Engineer: The target is a Drosophila carboxypeptidase activation peptide domain-containing protein, possibly just one domain of it: MRFVFVIILLTVQYTASIPNGFQKPTRYDNFPVYKVYITNPEQRNIINSLLNNTNMYNLWHNGQREMHIMVNPKELQNFKRIVKQEGWLIELLIPNVQAYVVV

The starting binder is a nanobody: QVQLVESGGGLVQAGGSLRLSCTASGYVEDFSRMAWYRQAPGKERELVAAIVRSGRINYADSVKGRFTISRDNTKNTVSLQMDSLKPEDTAVYYCNAQYIDLDEVRFDFFWGQGTQVTVSS

How does it sit?

Analyst: Every structure and outcome here is predicted, with no experiment behind it. Numbering runs sequentially along each chain. The binder's CDR1 touches target Lys84 near the end of a helix, while CDR2 meets Lys84, Gln85, Glu86 and Glu42. CDR3 lies along that helix, the following loop and the strand carrying Leu89 and Ile90.

Engineer: Take R53S with V105I. In CDR2, Arg53 packs against target Lys84 and Gln85, hydrogen bonding to Gln85. In CDR3, Val105 rests on target Ile90 and Glu91. How well does this variant bind?

Analyst: Probably far less well than the start. No reliable pose emerges, and this pair alone can't show which mutation is responsible.

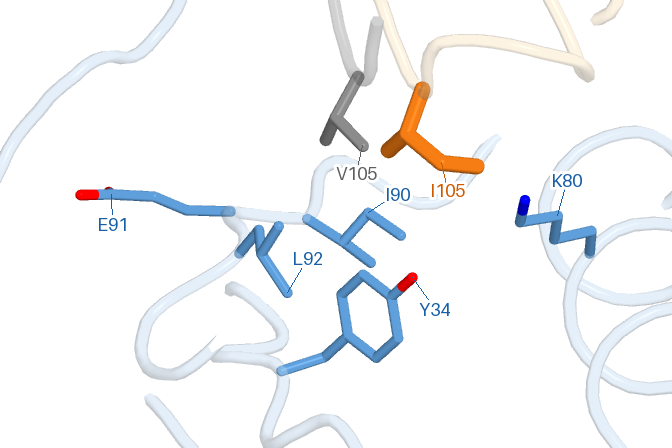
V105I near target Tyr34, Ile90 and Glu91, with the old side chain gray, the new one orange and target residues blue. Only one of the repeated predictions is pictured each time, with dashes for its possible hydrogen bonds; only those that persist from model to model count as bonds in the text.

Engineer: What are R53A and V105Y, at the same positions, likely to do to binding?

Analyst: Likely next to nothing, so the start remains the running best. Ala53 keeps the backbone hydrogen bond to target Gln85 but loses Lys84. Tyr105 hydrogen bonds to target Tyr34 and packs against it and Leu92. Gains and losses may cancel.

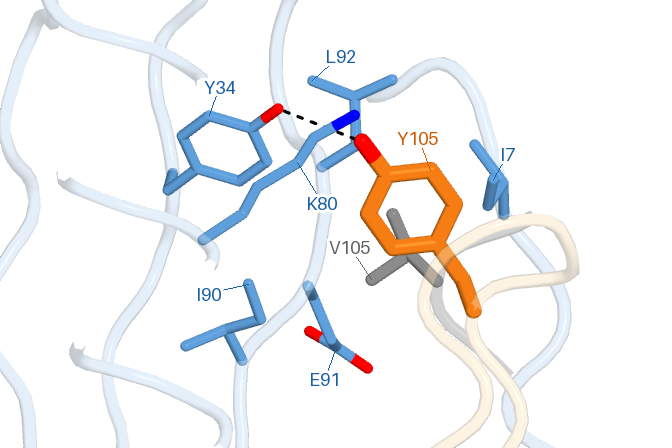
V105Y beside target Tyr34, Ile90 and Leu92.

Engineer: Predict which way V105I alone shifts affinity, replacing the valine on target Ile90 and Glu91.

Analyst: Upward; affinity likely rises, and this becomes the running best. Ile105 keeps Ile90 and trades Glu91 for target Tyr34, so its extra carbon plausibly reaches a more hydrophobic surface. That also implicates R53S in the earlier setback.

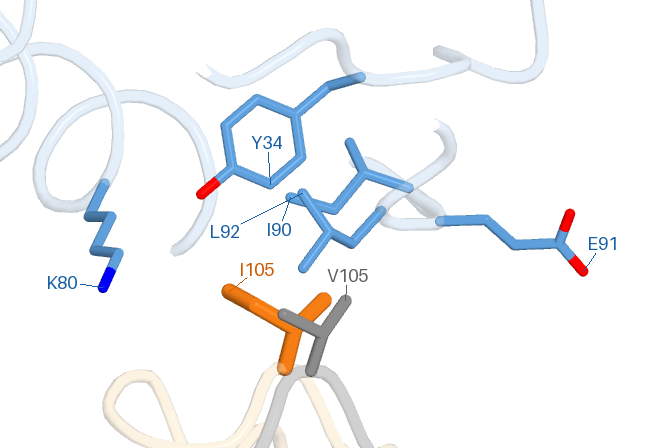
V105I among target Tyr34, Ile90 and Glu91.

Engineer: CDR3's Leu102 lies against target Lys80 and Lys84, its backbone hydrogen bonding to Lys80. Assuming L102E were built, would it beat the running best?

Analyst: Probably not; it would fall far short, with no dependable pose. Glutamate looks complementary to lysines, but leucine may be valuable for covering their hydrocarbon stems.

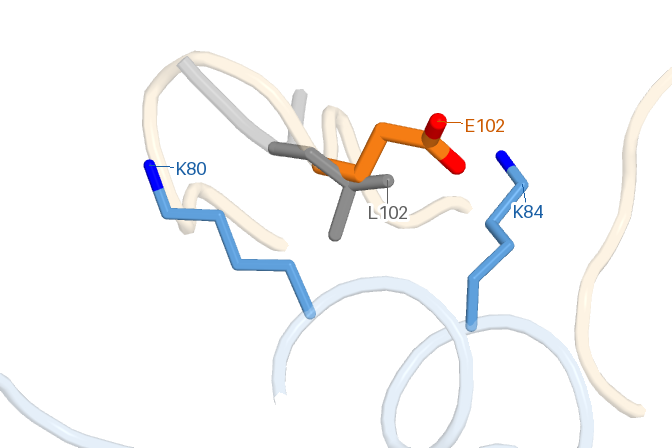
L102E with target Lys80 and Lys84.

Engineer: CDR1's Asp30 grazes target Lys84, and Ile105 sits on target Tyr34 and Ile90. After D30M and I105Y, how well does the nanobody bind?

Analyst: Probably less well. Met30 finds no steady partner. Tyr105 again hydrogen bonds to Tyr34 and reaches target Leu92, but leaves Ile90. Binder Arg53 also stops packing on Lys84, and Leu102 loses its backbone bond to target Lys80. Those losses may outweigh the gains, though either mutation could cause them.

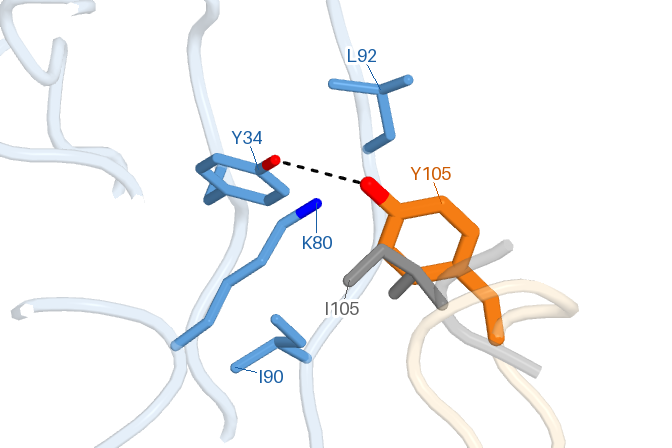
I105Y near target Tyr34, Ile90 and Leu92.

Engineer: Ile100 in CDR3 leans on target Lys84. What's I100Q likely to do to binding?

Analyst: Likely little, so it isn't kept. Gln100 hydrogen bonds to the backbone of target Trp88, while binder Phe107 loses its contact with that tryptophan. It looks like an even exchange of packing for a polar bond.

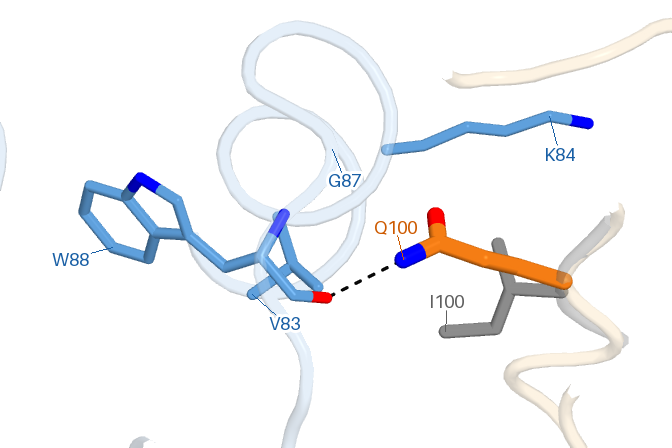
I100Q with target Lys84 and Trp88.

Engineer: Asp30 skims target Lys84. Arg53 packs against that lysine despite their like charges, and bonds to target Gln85. Predict the direction for D30S with R53K.

Analyst: Sharply downward; affinity likely drops, and the pose becomes uncertain. Removing an acid while keeping a positive charge near Lys84 may be unfavorable, but I can't separate the mutations.

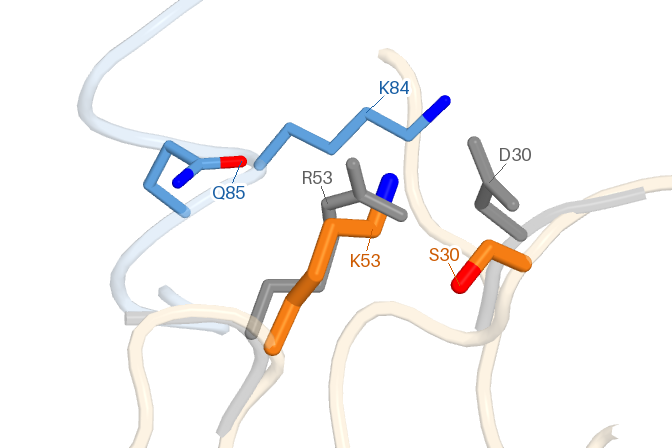
R53K and D30S laid onto the earlier pose, near target Lys84 and Gln85.

Engineer: Ser32 in CDR1 also touches target Lys84. Would an S32Y variant beat the running best?

Analyst: Probably not, by a wide margin. It has no convincing pose, which suggests there is too little room for a ring where serine fits.

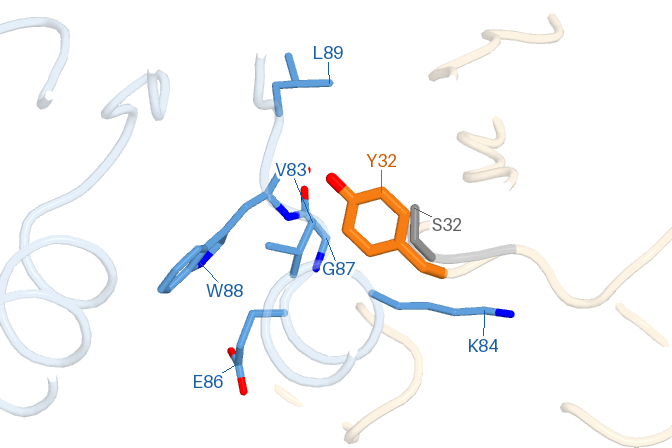
S32Y laid onto the earlier pose, beside target Val83, Lys84 and Gly87.

Engineer: In CDR3, Asp103 brushes target Lys80, while Phe107 covers target Trp88, Leu89 and Ile90. How is binding after D103F and F107G?

Analyst: Probably much weaker, with no settled pose. Glycine removes a broad hydrophobic contact and may loosen the loop, although losing the acid near Lys80 could matter too.

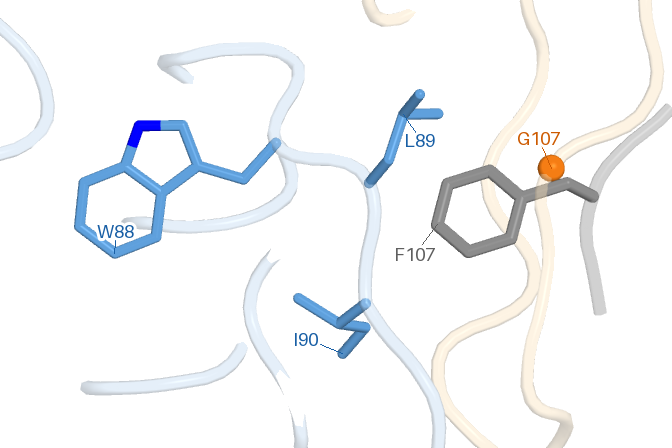
F107G against target Trp88, Leu89 and Ile90.

Engineer: What are R53W and I105F likely to do? They replace the arginine on target Lys84 and Gln85 and the isoleucine on target Tyr34 and Ile90.

Analyst: Likely diminish binding greatly; no trustworthy pose remains. Position 105 has accommodated tyrosine, so I suspect the bulky Trp53 more, but neither mutation is isolated.

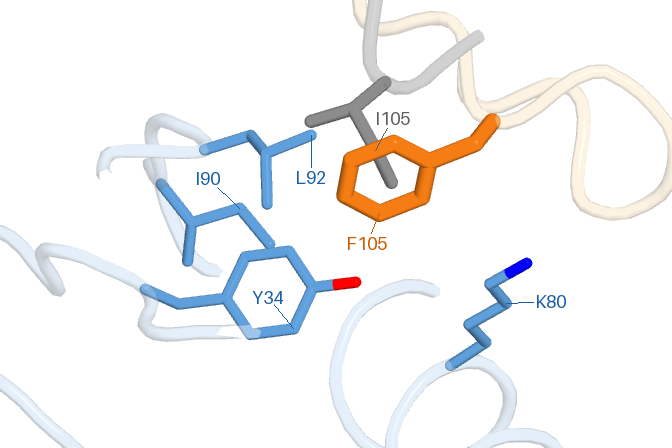
I105F near target Tyr34, Ile90 and Leu92.

Engineer: CDR2's Val52 rests on target Glu86. Predict how V52R shifts affinity.

Analyst: Far downward, most likely. Arg52 still packs on Glu86 and hydrogen bonds to its backbone, but forms no salt bridge. Binder Arg56 loses its bridge to target Glu42, and Ile100 and Phe107 lose their contacts with target Lys84 and Trp88, respectively. The long side chain seems to disturb the surrounding fit.

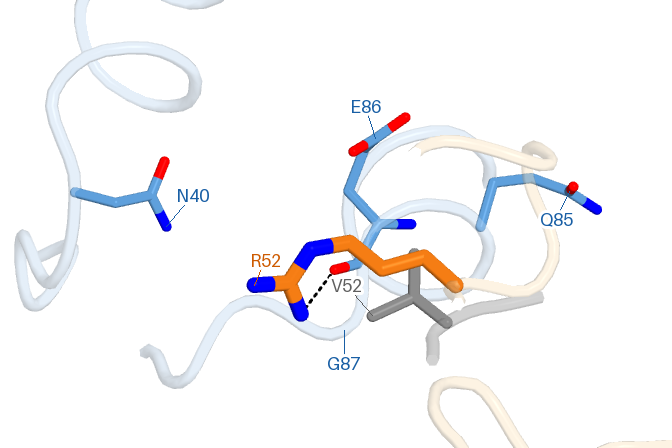
V52R beside target Gln85, Glu86 and Gly87.

Engineer: Would D30W, replacing the aspartate that only just reaches target Lys84, beat the running best?

Analyst: Probably not; it would fall far behind, without a credible pose. So faint a contact doesn't explain that. Perhaps tryptophan changes the shape of CDR1.

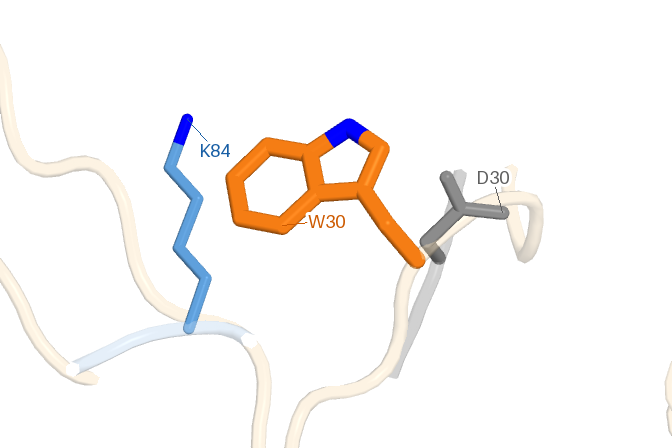
D30W near target Lys84.

Engineer: CDR2's Arg56 forms salt bridges with target Glu42 and Glu86, and Phe107 spans target Trp88 to Ile90. After R56E and F107S, how well does it bind?

Analyst: Probably far worse, with the pose unresolved. Glu56 would face like charges, and Ser107 would leave hydrophobic surface uncovered. Either could be enough.

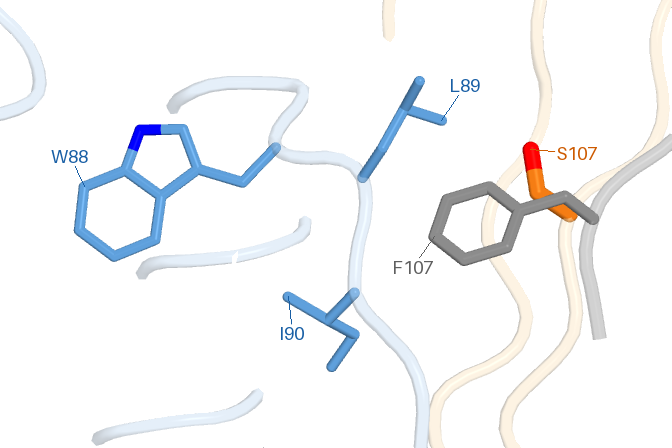
F107S laid onto the earlier pose, by target Trp88, Leu89 and Ile90.

Engineer: Ile100 packs against target Lys84, and Leu102 against target Lys80 and Lys84. What are I100V and L102K likely to do?

Analyst: Likely weaken binding severely, leaving no reliable pose. Lys102 would put positive charge beside those lysines. Since glutamate also fares poorly there, the position may prefer an uncharged side chain, though Val100 could contribute.

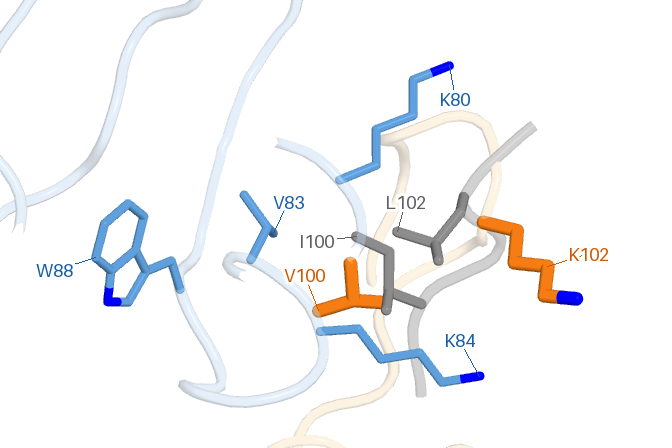
L102K and I100V near target Lys80, Val83 and Lys84.

Engineer: Ser32 contacts target Lys84, and CDR3's Phe109 contacts target Leu89. Which way do S32Q and F109L move affinity?

Analyst: Steeply downward, most likely, with no clear pose. Glutamine may crowd position 32, as tyrosine seems to, and leucine may cover Leu89 less well. Their shares are unknown.

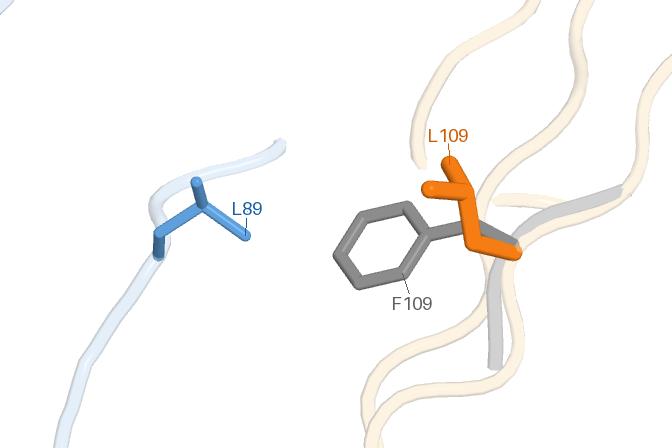
F109L laid onto the earlier pose, next to target Leu89.

Engineer: R56N replaces the arginine bridging target Glu42 and Glu86, and I105R the isoleucine on target Tyr34 and Ile90. Built together, would they beat the running best?

Analyst: Probably not; they'd fall far short, and no firm pose appears. Asparagine can't form salt bridges, and arginine brings charge to a hydrophobic patch, so both are suspects.

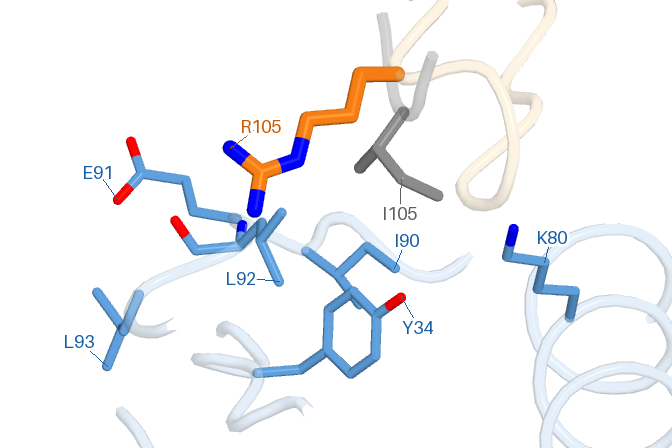
I105R laid onto the earlier pose, among target Tyr34, Lys80 and Ile90.

Engineer: How well does it bind after V52I, lengthening the valine against target Glu86?

Analyst: Probably much less well, with no dependable pose. One added carbon is enough for that, which, together with V52R, suggests tight space.

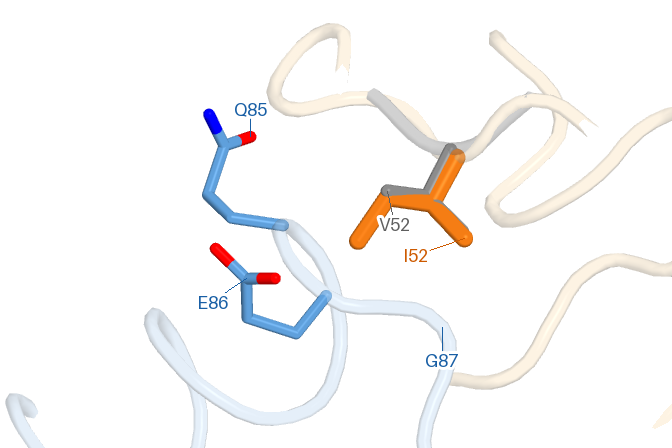
V52I laid onto the earlier pose, near target Gln85, Glu86 and Gly87.

Engineer: CDR2's Ser54 hydrogen bonds backbone to backbone with target Gln85 and also bonds to target Glu86. What's S54R likely to do alongside I105R, at the Tyr34 and Ile90 contact?

Analyst: Likely reduce binding heavily; the pose is again uncertain. Arg54 might disrupt those close bonds, but Arg105 appears in another poor variant and could be responsible alone.

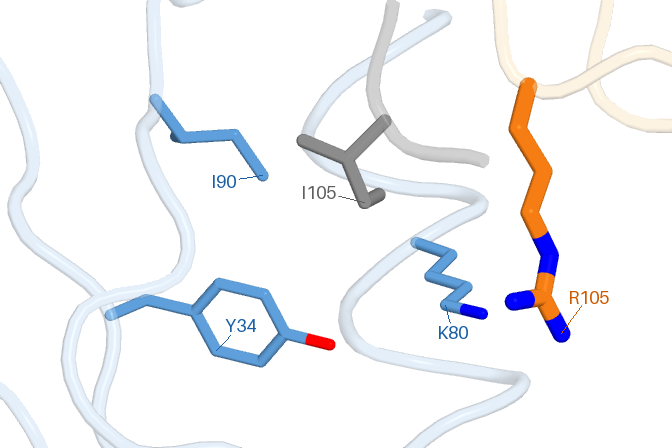
I105R laid onto the earlier pose, with target Tyr34, Lys80 and Ile90.

Engineer: Predict the direction for V52A with R53L. Val52 touches target Glu86, while Arg53 bonds to target Gln85 and holds its charge near target Lys84.

Analyst: Upward; affinity likely rises, making this the running best. Ala52 still touches Glu86. Leu53 gives up the side-chain hydrogen bond but keeps the packing and the backbone bond to Gln85, without repelling Lys84. Binder Ser54 gains a bond to Gln85's backbone, and Arg56 now packs against Glu86. Less bulk and less repulsion may let CDR2 settle closer, though neither mutation can be credited alone.

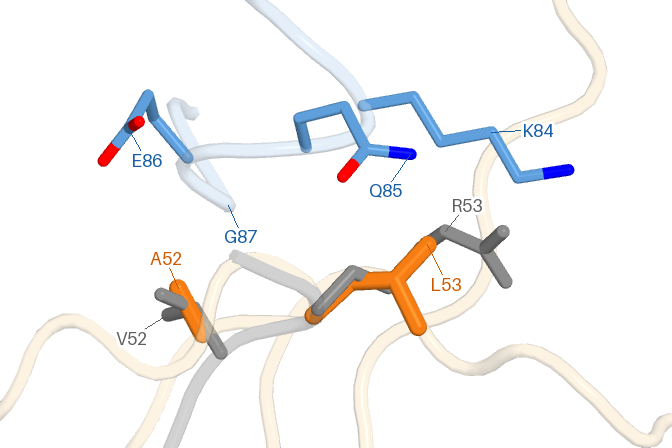
R53L and V52A beside target Lys84, Gln85 and Glu86.

Engineer: Which design is best overall?

Analyst: The one carrying V52A, R53L and V105I, which has a confidently modelled interface and is predicted to bind far better than the start: QVQLVESGGGLVQAGGSLRLSCTASGYVEDFSRMAWYRQAPGKERELVAAIALSGRINYADSVKGRFTISRDNTKNTVSLQMDSLKPEDTAVYYCNAQYIDLDEIRFDFFWGQGTQVTVSS

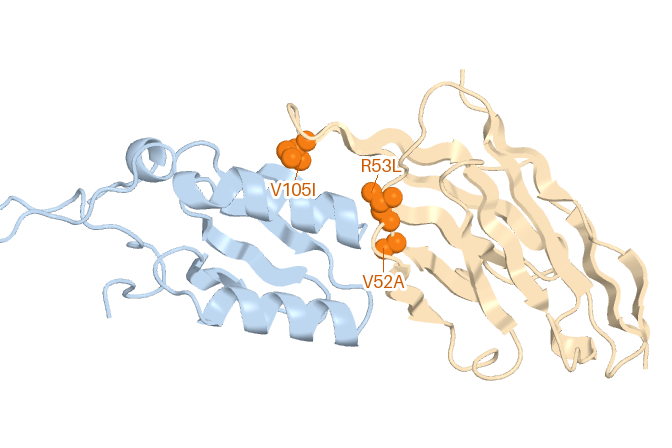
The final complex, with the target pale blue, the binder pale orange and side chains that differ from the start as orange spheres.

Engineer: So what does this target want from a binder?

Analyst: In CDR2, the predictions favor a small residue at 52 against target Glu86, paired with leucine at 53 over target Lys84 and Gln85. They favor keeping Ser54 for its hydrogen bonds and Arg56 for its salt bridges to target Glu42 and Glu86. In CDR1, they favor retaining Asp30 and the small Ser32.

In CDR3, they favor hydrophobic cover: Leu102 on target Lys80 and Lys84, Ile105 on target Ile90, and Phe107 and Phe109 along target Trp88 to Ile90. Binder Gln98 keeps its bond to the backbone of target Gly87, and position 100 accepts isoleucine or glutamine.

They argue against added bulk at binder positions 32 and 52, tryptophan at 30, serine at 53 and charge at 102. Charge at 105, shrinking the phenylalanines, and replacing Ser54 or Arg56 also look unfavorable, although that evidence comes only from paired mutations.